Client: The target is the NTF2-related export protein from Gamasina: MSQKDPVATASKAGLEFAKIFYKTLDSKRHMLGNIYQDDAQLLWNGNQYSGKEAIHKFYTSLPHSETTLVSVDAQPITAQFQEGKPTALITCTGNIRLKGLQSAGFTENFVVLSEGTSWKVLRGNFRFHEPAP

The starting nanobody is: QVQLQESGGGLVQAGGSLRLSCAASGSLSRYSIMTWYRQAPGKQREWVATMAGDGNKNYASSVEGRFTLSRDNAKNTVYLQMNSLKPEDTAVYYCNLIRGPGQYWGQGTQVTVSS

Consultant: All structures and effects on binding here are computed rather than measured, reflecting how a structure prediction model judges the interface.

Client: Numbering each chain sequentially, what happens with binder replacements I33L in CDR1 and N56H and N58T in CDR2?

Consultant: This mutant scores below the start. Originally, I33 lies against target L62, P63 and L101, while N56 and N58 hydrogen-bond to the target backbone at T60 and K57, respectively. The model cannot place the mutant reliably, so losing those bonds is only a possible explanation.

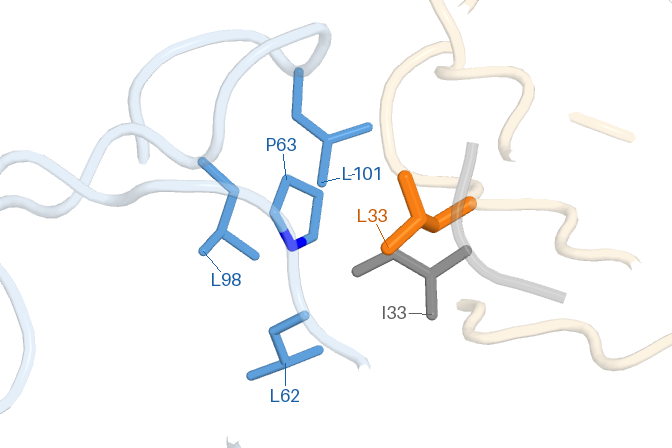
Binder I33L near target L62, P63 and L101, with the old side chain gray, the new one orange and target residues blue. The close-ups each come from a single predicted structure, whose polar contacts are dashed; a bond that most other predictions lack is treated as absent in the text.

Client: What about I33L with Y31F in CDR1 and N56S?

Consultant: It underperforms the start in silico. Y31 normally rests on target K99 and G100. Phenylalanine removes its hydroxyl, leucine shifts the branch at 33, and serine shortens the reach at 56. With no dependable pose, the cost cannot be divided among them.

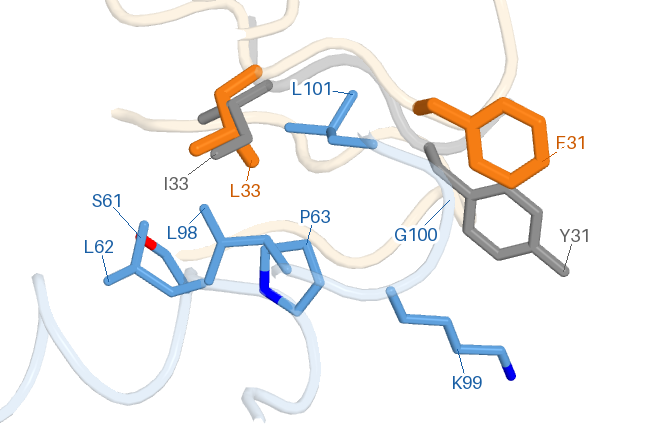
Binder Y31F and I33L beside target P63, K99, G100 and L101.

Client: And S29N in CDR1, with N56P and Y59F in CDR2?

Consultant: By the model, this is less likely to bind than the start. S29 and Y59 only graze target G100 and K57. Proline cannot donate N56's hydrogen bond to target T60 and also constrains the loop, a plausible cost, though the new contacts are uncertain.

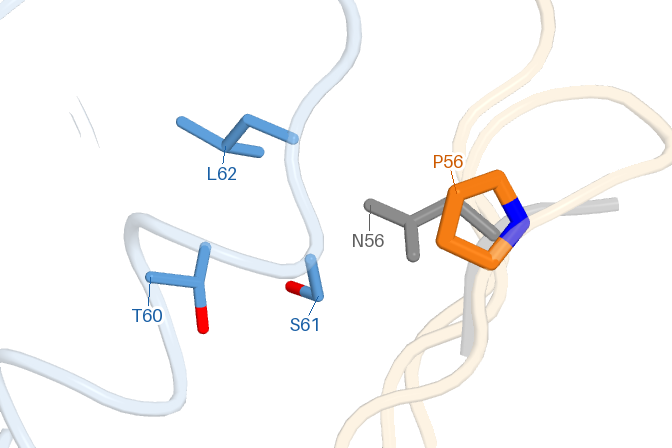
Binder N56P, overlaid on the earlier pose, near target T60, S61 and L62.

Client: How does Y59F fare with G100I and P101N in CDR3?

Consultant: It scores below the start. Binder G100 sits loosely by target L101, Q102 and F128, and P101 leans on target A104, E130 and P131. Isoleucine may be too bulky here, and asparagine gives up proline's rigidity, but there is no trustworthy placement to confirm either idea.

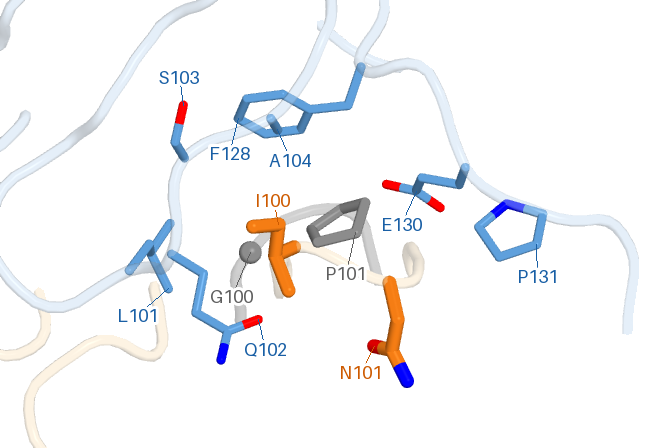
Binder G100I and P101N among target L101, Q102, F128, E130 and P131.

Client: What do S29R and Y31N in CDR1 do alongside G100S?

Consultant: They outperform the start in silico, giving the best design so far. S100 settles against target L101 and hydrogen-bonds to the backbone of Q102, while binder P101 gains contact with target F128. N31 still touches target G100, and R29 has no lasting partner. Serine's small polar side chain seems suited to that backbone, although its contribution is not isolated.

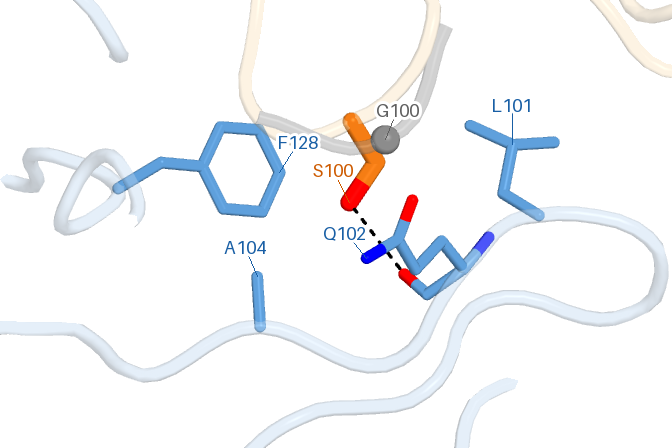
Binder G100S beside target L101, Q102, A104 and F128.

Client: Building on that, what about Y59L in CDR2 and R99L in CDR3?

Consultant: The mutant scores above the best design so far, and both replacements carry forward. Where Y59 only brushes target K57, L59 hydrogen-bonds to it through backbone, so leucine may help indirectly by adjusting the local fit. Binder position 99 skims target L101 before and after, leaving its role unexplained.

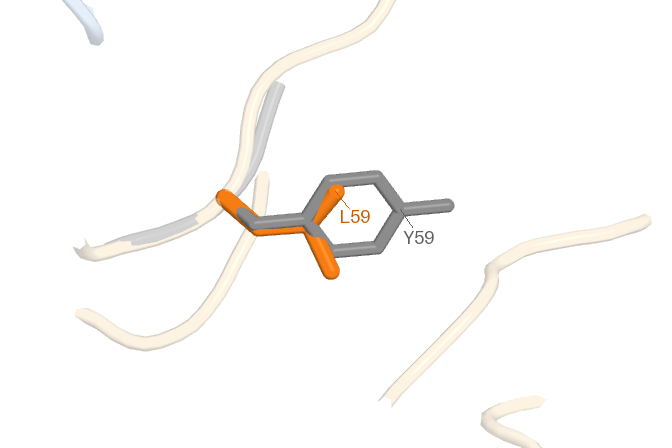
Binder Y59L, with no target residue near enough to draw.

Client: Suppose CDR3 takes I98Q and P101R.

Consultant: That scores far below the best design so far. Beforehand, I98 contacts target W44, and P101 contacts target F128 and E130. Arginine exchanges a compact ring for a long, flexible, charged chain, which could unsettle the loop. The mutant's position is too uncertain to show what either new residue does.

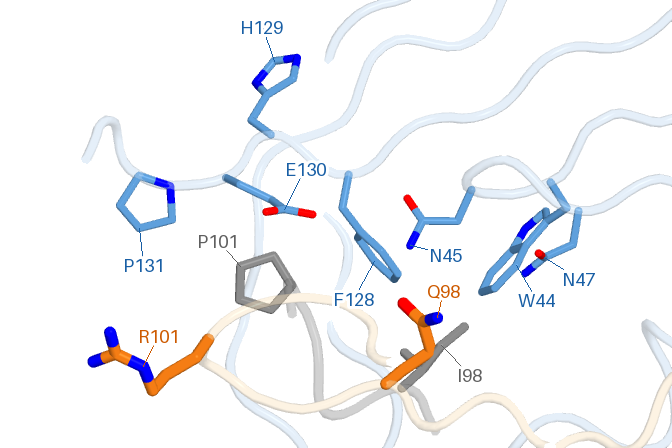
Binder P101R and I98Q, overlaid on the earlier pose, near target W44, F128 and E130.

Client: And the same pair with R30N in CDR1?

Consultant: Binding is again much less likely, by the model, than for the best design so far. R30 has no stable target contact to lose, and no reliable pose emerges. The shared CDR3 pair is therefore the likelier source of trouble.

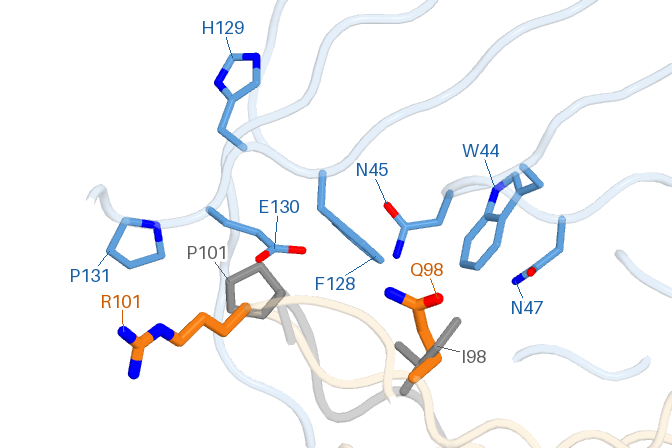
Binder P101R and I98Q, superimposed on the earlier pose, beside target W44, N45, F128 and P131.

Client: What about N31K in CDR1, K57Q in CDR2 and P101Y?

Consultant: In silico, it underperforms the best design so far. Binder K31 still meets target G100, and Q57 remains marginal to target S61. Y101 rests on target P131 instead of F128 and E130, and binder S100 and W47 lose target F128 and A54, respectively. Binder I98 gains F128 and N58 gains target S61, apparently without making up for the altered fit.

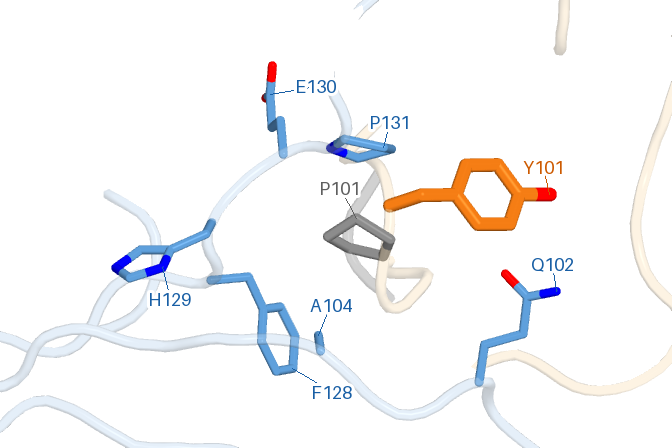
Binder P101Y near target F128, E130 and P131.

Client: How about reversing position 99 with L99R and adding P101R?

Consultant: This scores far below the best design so far. R99 stays peripheral to target L101. R101 gives up proline's contacts with target F128 and E130 and merely brushes P131, while binder S100 loses its packing against target L101 and F128. That suggests proline helps position its neighbor.

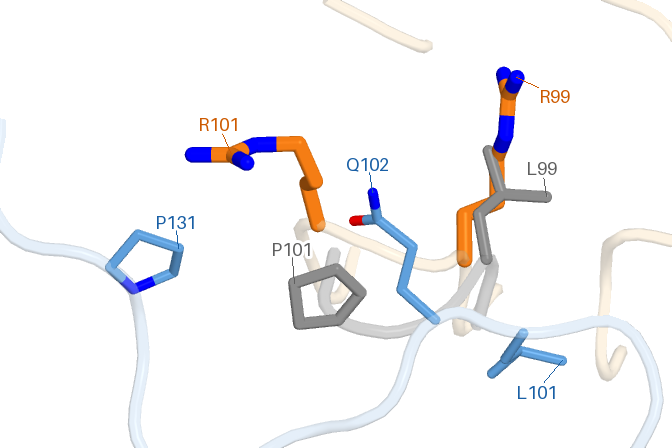
Binder P101R and L99R near target L101, Q102 and P131, with the old binder overlaid on the new pose.

Client: What comes of A52V in CDR2 with N96G in CDR3?

Consultant: The model makes it far less likely to bind than the best design so far. A52 fits against target P63, where valine might crowd. N96 hardly reaches target N47, but glycine could loosen the base of CDR3. Both ideas are tentative without a credible pose.

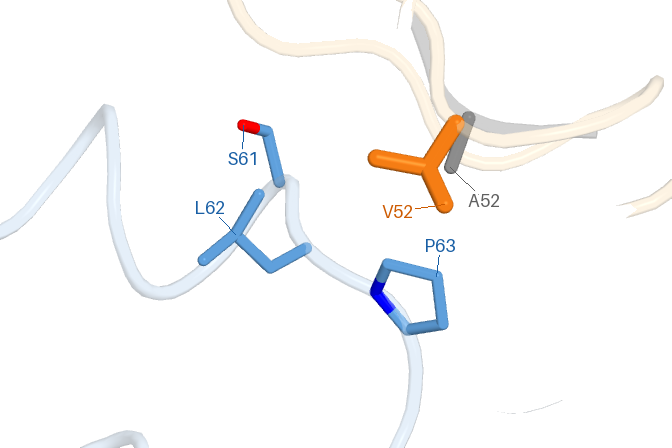
Binder A52V, overlaid on the earlier pose, beside target S61, L62 and P63.

Client: And I33L with N96A and P101G?

Consultant: It heavily underperforms the best design so far in silico. Glycine removes the ring that meets target F128 and E130, leucine reshapes the side chain facing target L62, P63 and L101, and alanine removes an amide near target N47. The new contacts cannot be established.

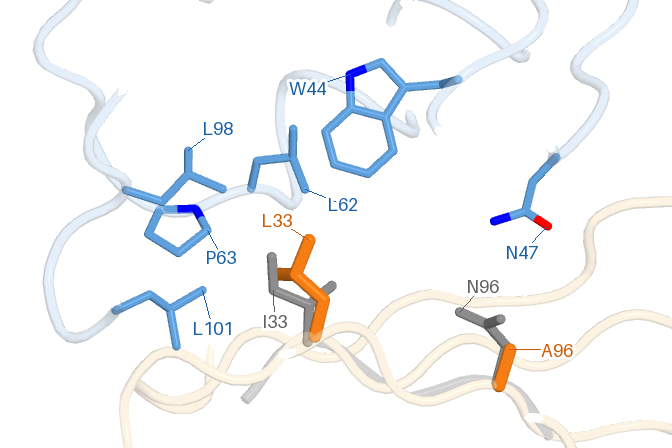
Binder I33L and N96A, overlaid on the earlier pose, near target N47, L62, P63 and L101.

Client: What if T50I and L59F in CDR2 accompany S100N?

Consultant: The result scores far below the best design so far. I50 adds target F58 to its contact with target S61, and F59 keeps the backbone bond. However, N100 only skims target L101 and Q102, losing serine's packing and hydrogen bond, perhaps because it is larger. Binder W47 also loses target F58, N56 its bond to target L62, and P101 its hold on target F128, so both loops may contribute.

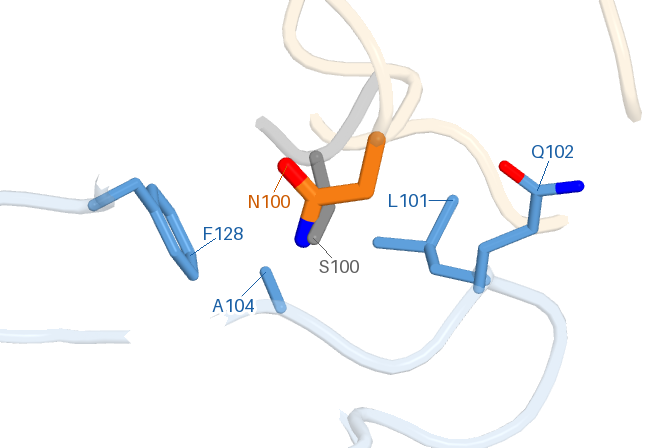
Binder S100N beside target L101, Q102, A104 and F128.

Client: How does R29S do with P101R?

Consultant: By the model, it is much less likely to bind than the best design so far. Neither residue at 29 engages the target steadily. R101 trades target F128 and E130 for glancing contact with Q102 and P131, and binder S100 gains packing against Q102 but loses F128. The contacts point toward P101R.

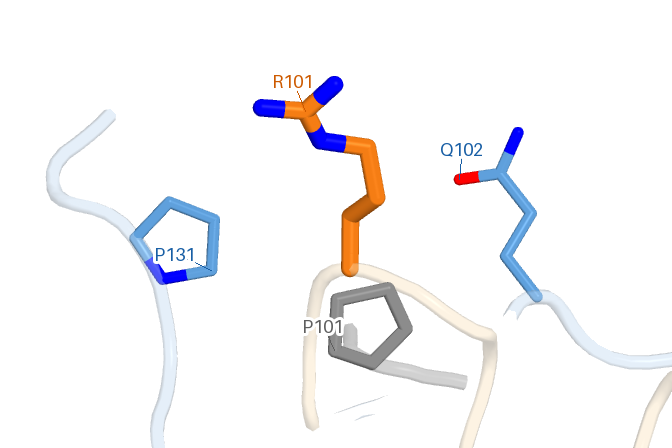
Binder P101R near target Q102 and P131, with the old binder overlaid on the new pose.

Client: What about R29S with I98Q and G102Y in CDR3?

Consultant: This mutant outperforms the best design so far in silico and takes its place. Q98 keeps target W44, adds F128 and hydrogen-bonds to N45, its amide offering polarity that isoleucine lacks. Y102 lies against target E130 and P131, where glycine scarcely reaches E130. S29 still has no steady contact. The two CDR3 replacements plausibly help, though neither is isolated, and the earlier I98Q losses now look more attributable to P101R.

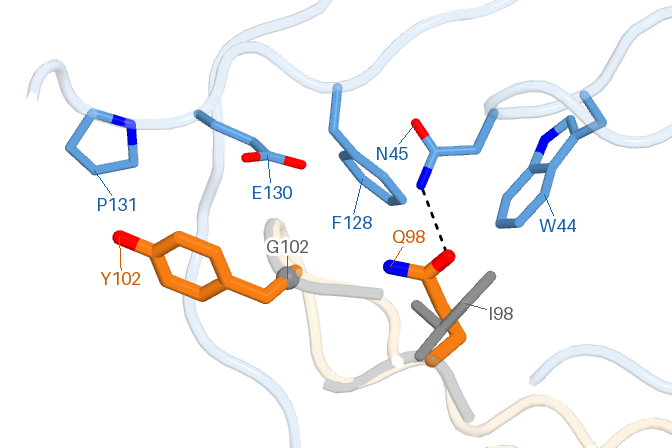
Binder I98Q and G102Y with target W44, N45, F128, E130 and P131.

Client: From there, what do D54M and L59K in CDR2 do with Y102S?

Consultant: They score far below the best design so far. Before replacement, D54 touches target P63, L59 bonds to target K57, and Y102 covers target E130 and P131. Serine removes that aromatic surface, and lysine brings positive charge near target K57. These are possible costs only, as the model finds no convincing arrangement.

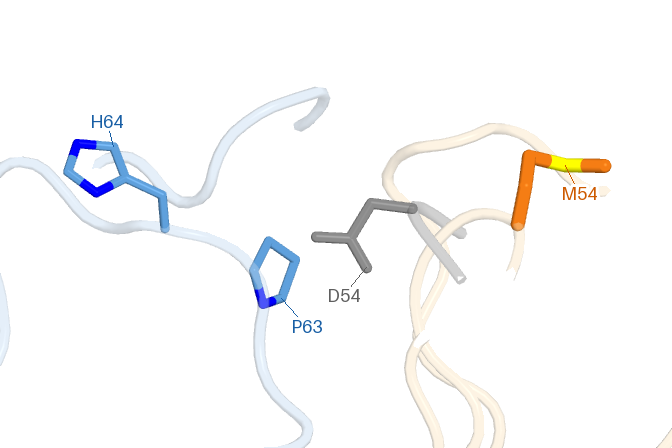
Binder D54M, overlaid on the earlier pose, near target P63 and H64.

Client: And Q98L, S100G and P101R, all in CDR3?

Consultant: That combination underperforms the best design so far in silico. L98 retains target W44 and F128 but loses the N45 bond, and binder G100 loses serine's packing and its bond to target Q102. Here R101 does engage target A104, F128 and P131, and bonds to the H129 backbone. Binder N56 also gains a bond to target S61, while Y102 loses target E130. The gains apparently do not cover the losses.

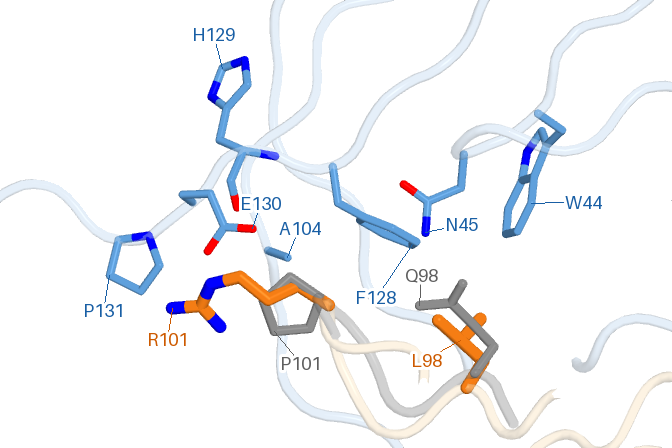
Binder P101R and Q98L among target W44, N45, F128, H129 and P131.

Client: What happens on restoring two starting residues, with N31Y and S100G?

Consultant: Predicted binding becomes far less likely than for the best design so far. Y31 touches target K99 and G100 but lacks N31's hydrogen bond to that glycine's backbone. Binder G100 loses the bond to target Q102 and only grazes L101 and F128, and binder Y102 again loses target E130. Bonds to this stretch of target backbone appear valuable, though their effects are not separated.

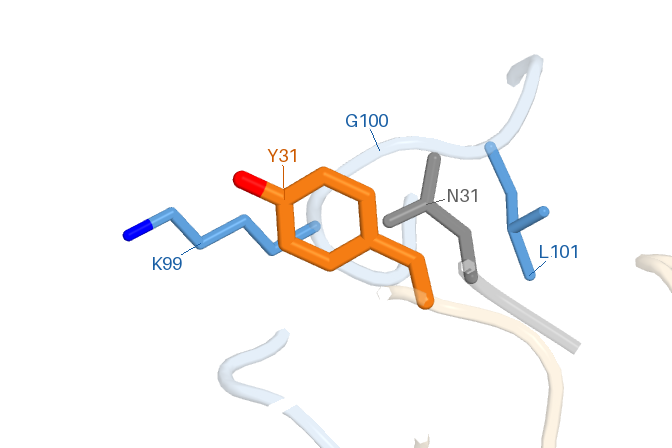
Binder N31Y beside target K99, G100 and L101.

Client: Which design is best overall?

Consultant: The one carrying Y31N, Y59L, I98Q, R99L, G100S and G102Y, with position 29 back to serine. It scores far above the start, and its interface is confidently predicted. Its sequence is: QVQLQESGGGLVQAGGSLRLSCAASGSLSRNSIMTWYRQAPGKQREWVATMAGDGNKNLASSVEGRFTLSRDNAKNTVYLQMNSLKPEDTAVYYCNLQLSPYQYWGQGTQVTVSS

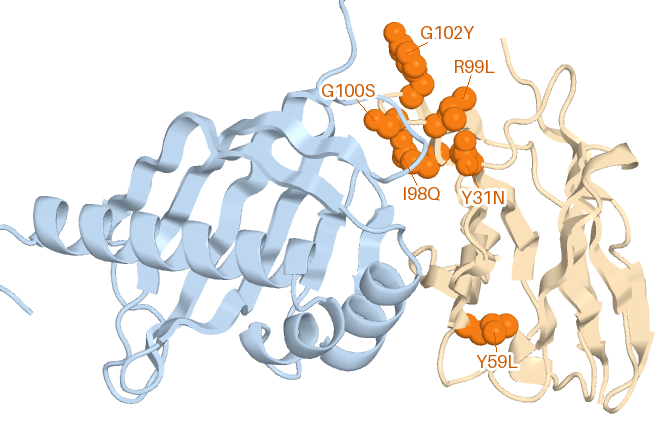
The whole final complex, with the target pale blue, the binder pale orange and side chains that differ from the start as orange spheres.

Client: So what does this target want from a binder?

Consultant: The predictions favor a CDR3 that combines packing with hydrogen bonds: glutamine at 98 for target W44, N45 and F128, a small hydroxyl side chain at 100 for the target's Q102 backbone, proline at 101 against target F128, and an aromatic ring at 102 over target E130 and P131. In CDR1, they favor an amide at 31 for the target's G100 backbone and isoleucine at 33 for the hydrophobic patch around target P63.

The predicted interface also rests on binder Y37, W47, Q103 and W105, aromatic or amide groups around target N47 and Y49. Binder N58, L59, S61 and E64 meet target K57 with hydrogen bonds and a salt bridge, while the compact T50, A52, D54 and N56 follow target S61 to P63.

The predictions argue against replacing binder P101, putting glycine or larger side chains in place of S100, adding bulk at 50 or 52, or giving up N56. Each of those replacements comes with others, so these are patterns across mutants rather than isolated effects.